# Reading a minibinder interface on a Rhodanobacter ATPase

The target is a protein annotated as an ATPase from an unclassified Rhodanobacter, possibly just one domain of it. The site is a largely helical patch with neighboring loops, where hydrophobic and charged side chains sit close together.

Target sequence: MIASTFEYVAYIRTNPDKLWLLLTEPRFIAQYWFGMRCESQWTPGSSWELLSADGQVFDSGTIVEAEPLRWLSIRWQHQLKPELRAEGPSHCTMQLEPSGTAVKLTITHSIDRSPSKLIEAVSAGWPKVVSNLKSLLETGLVALMEPYPANPSRAGLPATH

Starting design, an 86-residue minibinder: GEEELEEEMRELAKEAAEENGKSYAYIRIYFKIYLVRYEHGDLDNVPEEYKGLHEAMAEVLEKLRRKGYSLEAIADAVIEIILNDN

In silico complex, binder last:
């Protein structure tokens, strides 16, 4: 079976309801997800959209499963870049597992093709989004303010900050 | 003002949790989900397994609205108690 999968695990000093809140509340999503608007009712069958601040649809889809405080599953269709949109729907799950004073967050994103430009793109994006989410929950501040550095990165050279 | 709303919401959420066999944390999150659906007018197509919870959340909302709290204040309060309570 041909498939591409990305998995990212973070331990965040928080409790499950705070983490669920930040995963699903637009006012916090915009803070850690670089100004993006996320719209959904967060119930199975409801629509899901991720939009830029000016209303440009980046991704859309459907909530497949939503077990509050534990599990969220999204059928995810990239809409903005034609080459990514052409790859079709992907599947994203978010799992919350209490771990002492922290919650283990596991993001899994997969698509039934290999290789996948979509998975390559989300593999670059999820670590930034989750790093901001963790920092916001733990310190009240995001770690990264922009998804792209002010100057383009070059191979073998650090990005300018 | 805002402390009275938050305390009353805590009380109502804890009562709803006990009555419905759910944790306090779960009910706070579910009430937020309910408020989003209420704002969108999407309360008619509730899955059978959630009908009891939806009715309980409707009762919580009604009690708070009867005391004069706006939907905006109620939405902000539920977020505050999630952020501040364990």
């Amino acid at each position: 079976m041909i498939a591409s999968t990305f998995e990212y695990v973070a331990y965040i000093r928080t409790n499950p309801d705070k983490l669920w809140l930040l995963l699903t509340e637009p006012r916090f999503i915009a803070q850690y997800w670089f100004g993006m608007r996320c719209e959904s009712q967060w119930t199975p069958g409801s629509s899901w959209e991720l939009l830029s601040a000016d209303g440009q649809v980046f991704d859309s889809g459907t909530i497949v499963e939503a077990e509050p405080l534990r599990w969220l599953s999204i059928r995810w269709q990239h809409q903005l870049k034609p080459e990514l949109r052409a790859e079709g729907p992907s599947h994203c799950t978010m799992q919350l597992e209490p771990s002492g004073t922290a919650v283990k967050l596991t993001i899994t994103h997969s698509i039934d093709r290999s290789p996948s430009k979509l998975i390559e793109a989300v593999s670059a994006g999820w670590p930034k989004v989750v790093s901001n989410l963790k920092s916001l929950l733990e310190t009240g501040l995001v770690a990264l303010m922009e998804p792209y550095p002010a100057n383009p990165s070059r191979a073998g050279l650090p990005a300018t900050h | 003002g805002e402390e009275e709303l938050e305390e009353e919401m805590r009380e109502l959420a804890k009562e709803a949790a006990e009555e419905n066999g759910k944790s306090y944390a779960y009910i706070r999150i579910y009430f937020k989900i309910y408020l989003v659906r209420y704002e969108h007018g999407d309360l008619d197509n509730v899955p059978e397994e959630y009908k009891g919870l939806h009715e309980a959340m409707a009762e919580v909302l009604e009690k708070l609205r009867r005391k004069g709290y706006s939907l905006e204040a109620i939405a902000d309060a539920v977020i505050e108690i999630i952020l501040n309570d364990n």

The binder's helices 2 and 4 meet around target Leu21. All structures and binding changes here come from computational prediction, not experiment. Each variant is built on the template, the best design so far, and compared with it.

## Helix 2 and the binder's C-terminal end

The first variant is A25N/R28A/N86H. Binder Ala25 rests on target Asp17, Arg28 forms a salt bridge with that aspartate, and Asn86 grazes target Asn15 and Lys18. The variant is predicted to bind more weakly. Asn25 still touches Asp17 and His86 hydrogen-bonds to Asn15, but the salt bridge is gone. That loss is a plausible cause, though the mutations cannot be separated.

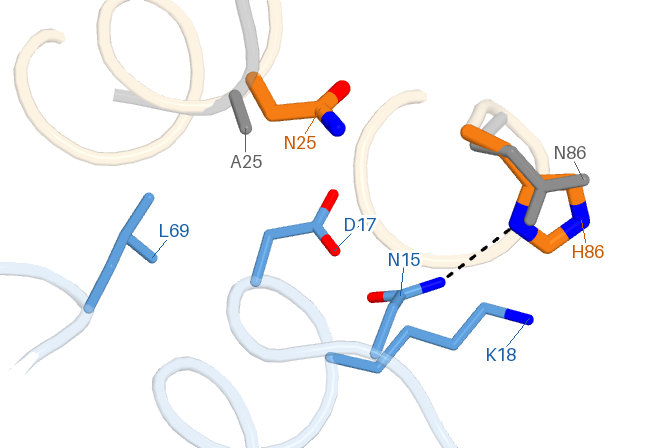
A25N and N86H near target Asn15, Asp17 and Lys18, with old side chains gray, new ones orange and target residues blue. Dashes in these pictures mark polar contacts in a single prediction; the text counts only contacts that most of the models share.

K32R replaces a lysine that lies against target Leu21 and Glu25 and pairs with the glutamate's charge. Predicted affinity is essentially unchanged. Arginine loses the packing but keeps the salt bridge, suggesting that charge matters most here.

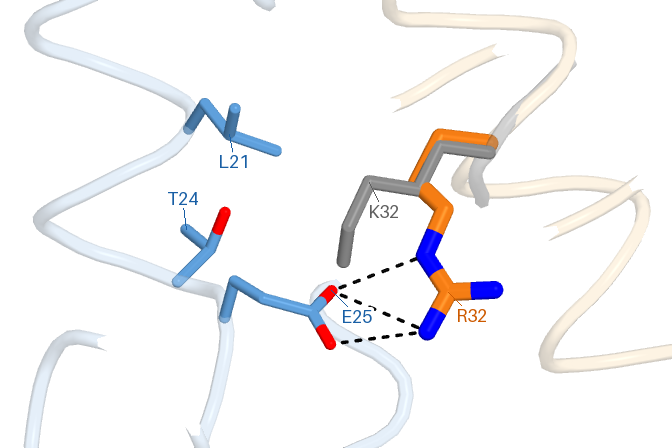
K32R beside target Leu21, Thr24 and Glu25.

On helix 4, L83V shortens a leucine that contacts target Leu21 and Phe28 while its backbone hydrogen-bonds to Lys18. The complex is predicted to be about as stable as before. Valine gives up Leu21 and retains the rest, so a smaller hydrophobic residue seems sufficient.

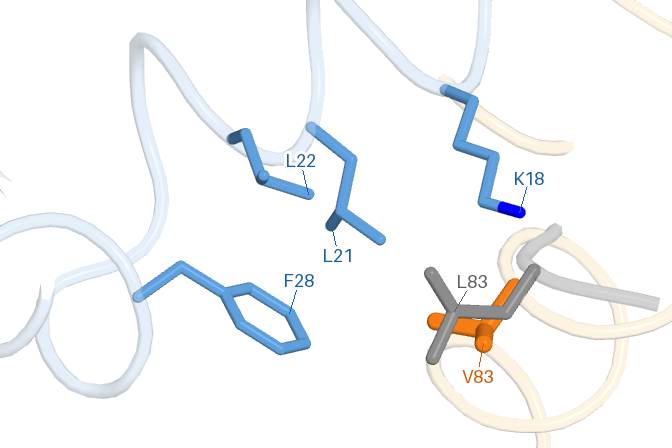
L83V with target Lys18, Leu21 and Phe28.

A25T/I29Q/K32R changes Ala25 and Lys32 along with Ile29, which nestles among target Asp17, Trp20, Leu21 and Leu69. The combination is expected to reduce affinity. Thr25 only skims the target, while Gln29 hydrogen-bonds to Asp17 and Arg32 to Thr24. Since K32R alone is neutral, suspicion falls on the other mutations, perhaps the polar glutamine in a mostly greasy spot.

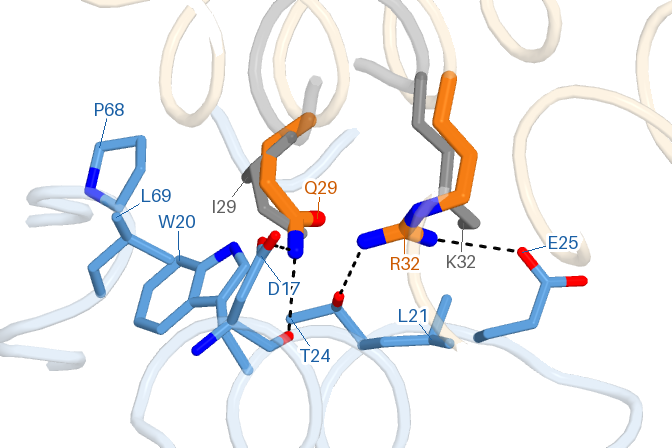
I29Q and K32R with target Asp17, Trp20, Leu21, Thr24, Glu25 and Leu69.

## Helix 4 against target Arg27 and Phe28

I79L swaps isomers at a residue packed against target Leu21, Glu25 and Phe28. This is predicted to destabilize the complex severely. Leucine no longer reaches Phe28 and only brushes Leu21, Glu25 and Arg27. The fit probably depends on isoleucine branching close to the backbone, at the beta carbon.

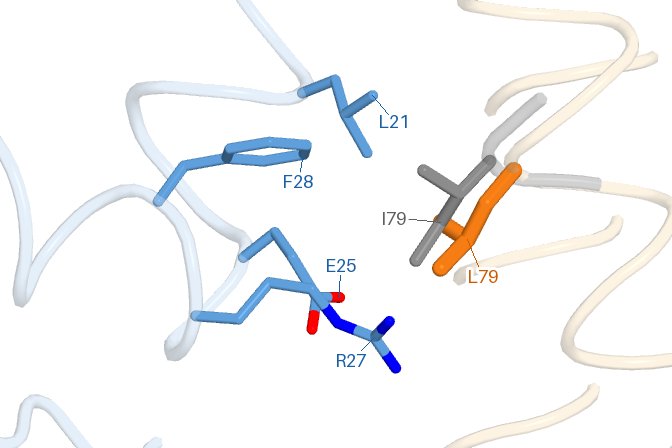
I79L among target Leu21, Glu25, Arg27 and Phe28.

D76E lengthens the binder's salt-bridge partner for target Arg27. No real change in affinity is expected. The bridge survives, presumably because the flexible arginine accommodates either acid.

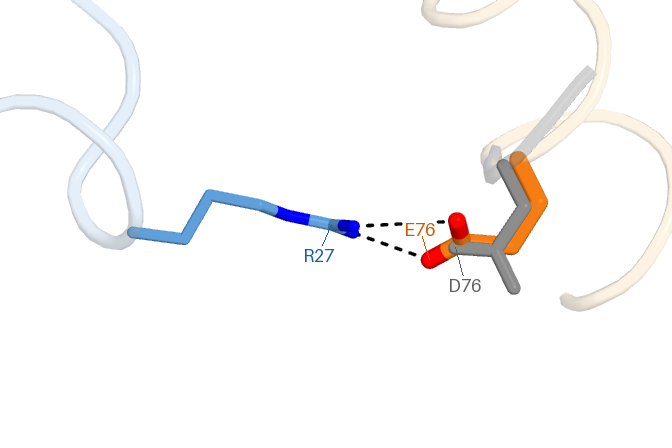
D76E opposite target Arg27.

## The target's loops and central helix

Y26K/I33A/R37K alters helix 2. Tyr26 leans on target Pro68, Ile33 lightly touches Gln41, Thr43 and Pro68, and Arg37 hydrogen-bonds to Gln41 and Thr43. Weaker binding is predicted. Lys26 shifts to Leu69, Ala33 makes no lasting contact, and Lys37 keeps the hydrogen bond to Gln41 but loses the one to Thr43. Any of these changes could contribute.

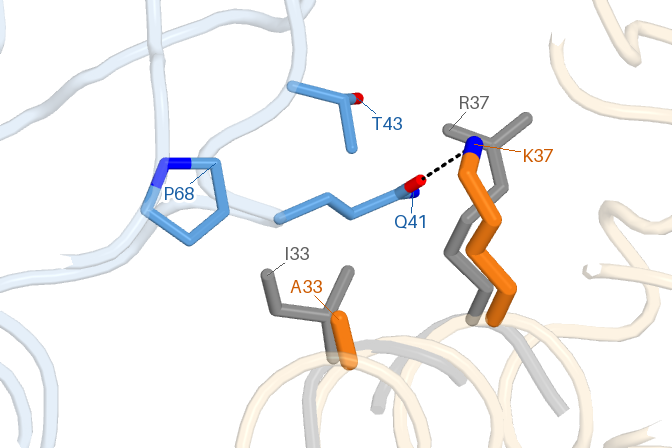
R37K and I33A near target Gln41, Thr43 and Pro68.

N86Y puts an aromatic ring at the binder's terminus, where asparagine scarcely meets target Asn15 and Lys18. The mutation is expected to reduce affinity. Tyrosine packs against Asn15 and hydrogen-bonds to Lys18, so the contacts do not explain the decline.

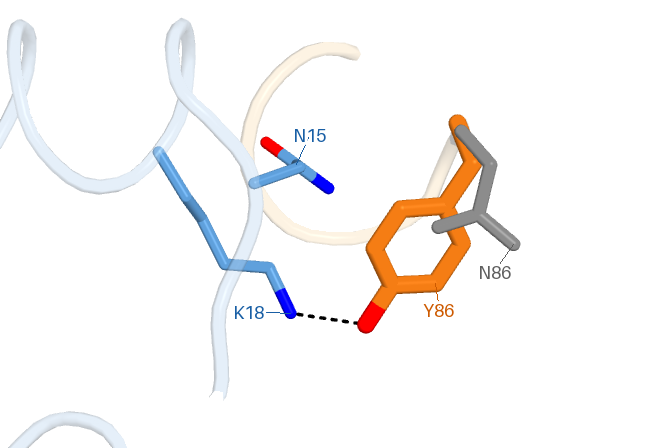
N86Y beside target Asn15 and Lys18.

I29L moves the branch point of the side chain lodged among target Asp17, Trp20, Leu21 and Leu69. This variant is predicted to bind much more weakly. Leucine holds only Trp20 and Leu69, while binder Tyr26 and Lys32 also lose their packing. Its shape may disturb how the whole helix sits.

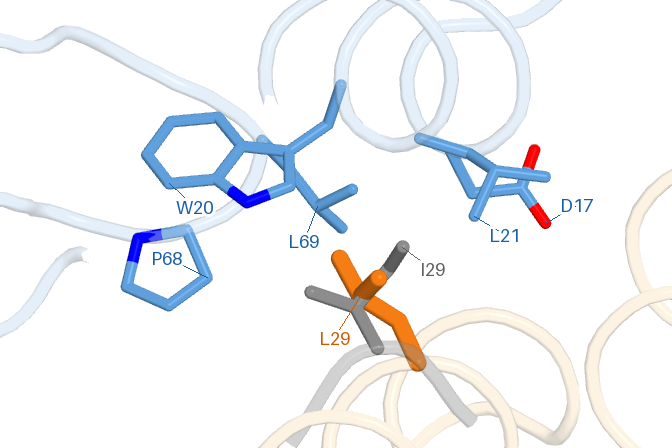
I29L with target Asp17, Trp20, Leu21 and Leu69.

K32E/R37K/N86Y reverses the charge paired with target Glu25, replaces the arginine bonded to Gln41 and Thr43, and enlarges the residue near Asn15. The predicted destabilization is large, and no reliable binding pose emerges. Repulsion between binder Glu32 and target Glu25 is a likely factor, although N86Y is already unfavorable alone.

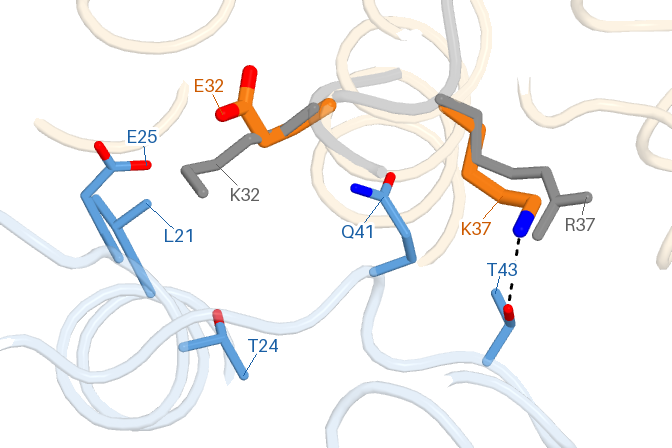
K32E and R37K with target Glu25, Gln41 and Thr43.

V36R replaces a small hydrophobic residue resting on target Gln41. It is predicted to destabilize the complex. Arginine touches the same glutamine, leaving no clear explanation in the contacts.

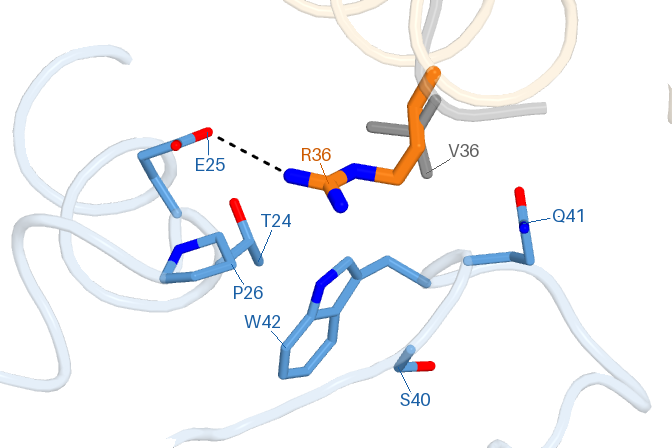
V36R near target Ser40, Gln41 and Trp42.

L83E introduces an acid where leucine meets target Leu21 and Phe28 and bonds through its backbone to Lys18. Affinity is expected to fall. Only the Phe28 contact remains, and binder Ile29 slips off Leu21. Given that valine is tolerated, the likely problem is a charge against a hydrophobic surface.

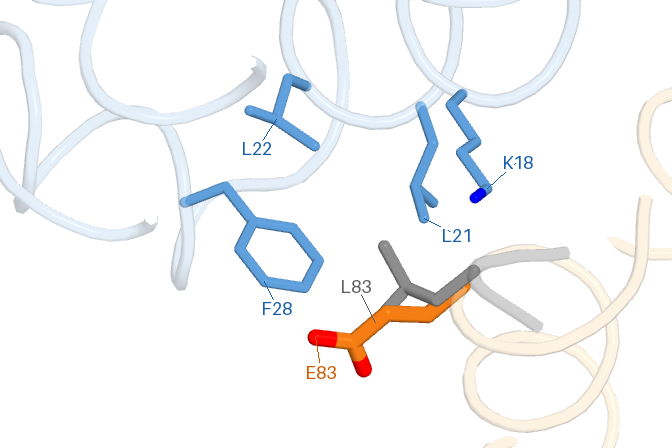
L83E with target Lys18, Leu21 and Phe28.

## Around target Asp17 and Trp20

R28K changes the base that forms a salt bridge with target Asp17. The variant is predicted to bind more tightly and becomes the template. Lysine makes the same bridge, so the contacts alone do not account for the gain.

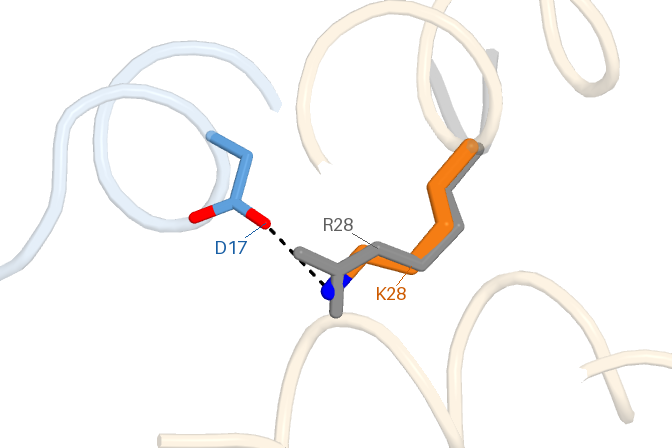
R28K opposite target Asp17.

I29V/A75L/D85S is built on this Lys28 template. Ile29 occupies the patch around target Trp20, Ala75 has no consistent target contact, and Asp85 only grazes Asn15. Together the mutations are expected to enhance affinity, and all are carried forward.

Val29 keeps Asp17, Trp20 and Leu69 while releasing Leu21, and Leu75 brushes Arg27. Ser85 hydrogen-bonds to Asp17 and makes a backbone hydrogen bond with Lys18, as binder Leu83 loses its own. Removing an acid near Asp17 may help, and valine preserves beta branching, but no mutation can be credited individually.

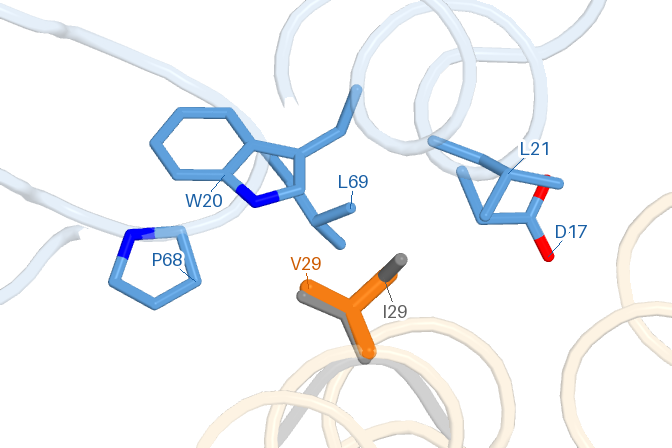
I29V among target Asp17, Trp20, Leu21 and Leu69.

I33Q/H54N/A56S changes Ile33, in light contact with target Trp20 and the nearby loops, plus helix 3 residues with no steady hold on the target. Predicted binding stays about level, and the template is retained. Gln33 hydrogen-bonds to Trp20 and Lys32 to the Thr24 backbone, but Arg37 loses its hydrogen bonds to Gln41 and Thr43. The gains and losses may cancel.

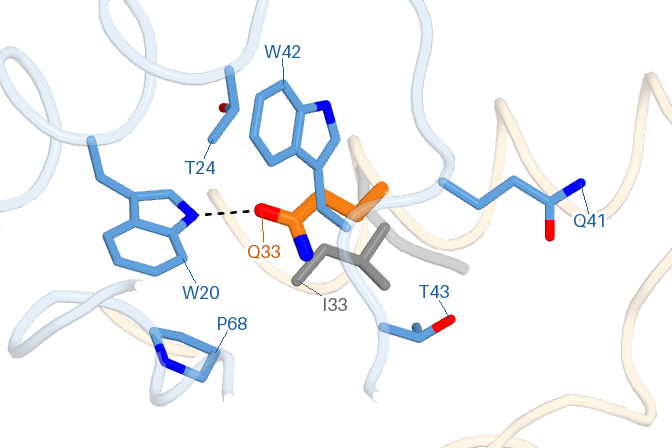
I33Q with target Trp20, Gln41 and Thr43.

A25F/K32D/I33H enlarges the alanine on target Asp17, reverses the charge facing Glu25, and replaces the isoleucine skimming Trp20. The variant is predicted to bind far more weakly, without a dependable pose. As with K32E, an acid facing Glu25 is suspect, though crowding by Phe25 or His33 could also matter.

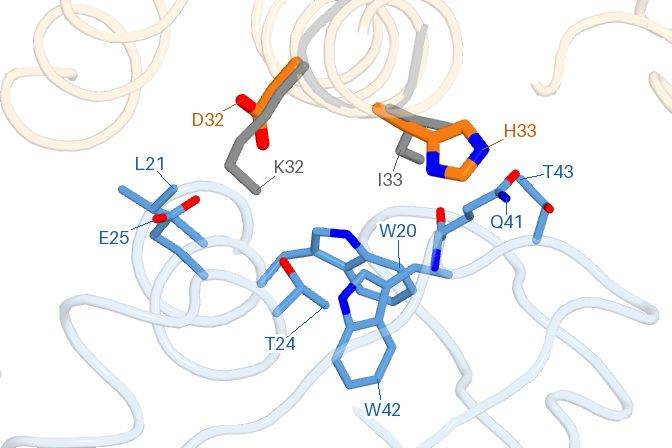
K32D and I33H, overlaid on the template's pose, with target Trp20, Glu25 and Gln41.

## What the target asks of a binder

The best design carries R28K/I29V/A75L/D85S. It is predicted to bind much more tightly than the starting design, and its interface is modelled with confidence.

Final sequence: GEEELEEEMRELAKEAAEENGKSYAYIKVYFKIYLVRYEHGDLDNVPEEYKGLHEAMAEVLEKLRRKGYSLEAILDAVIEIILNSN

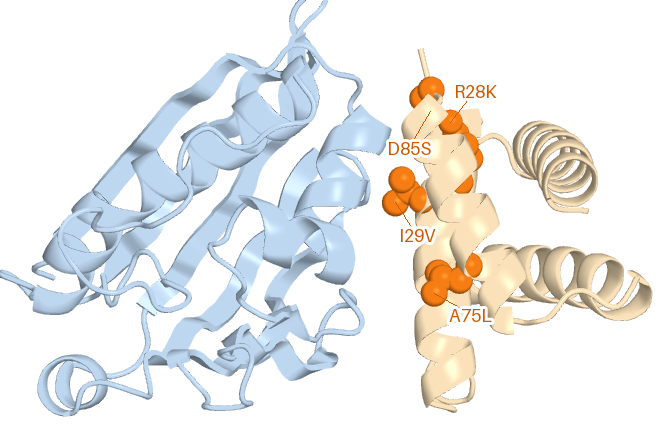
The final complex, with the target pale blue, the binder pale orange and side chains that differ from the start as orange spheres.

The predictions favor a hydrophobic center with closely matched shapes. Binder position 29 suits beta-branched valine or isoleucine against target Trp20 and Leu69, and position 79 suits isoleucine against Leu21 and Phe28. Leucine fares badly at both. Ile82 adds packing on Leu21, and position 83 accepts leucine or valine but disfavors glutamate.

Around that center, they favor complementary charges: lysine at binder position 28 for target Asp17, lysine or arginine at 32 for Glu25, and either acid at 76 for Arg27. The best design also keeps a small Ala25, Tyr26 on target Pro68, Val36 and Arg37 at the Gln41 loop, and Ser85 beside Asp17 and Lys18. The predictions argue against arginine at 36, tyrosine at 86 and, on evidence from combined mutations only, an acid at 32.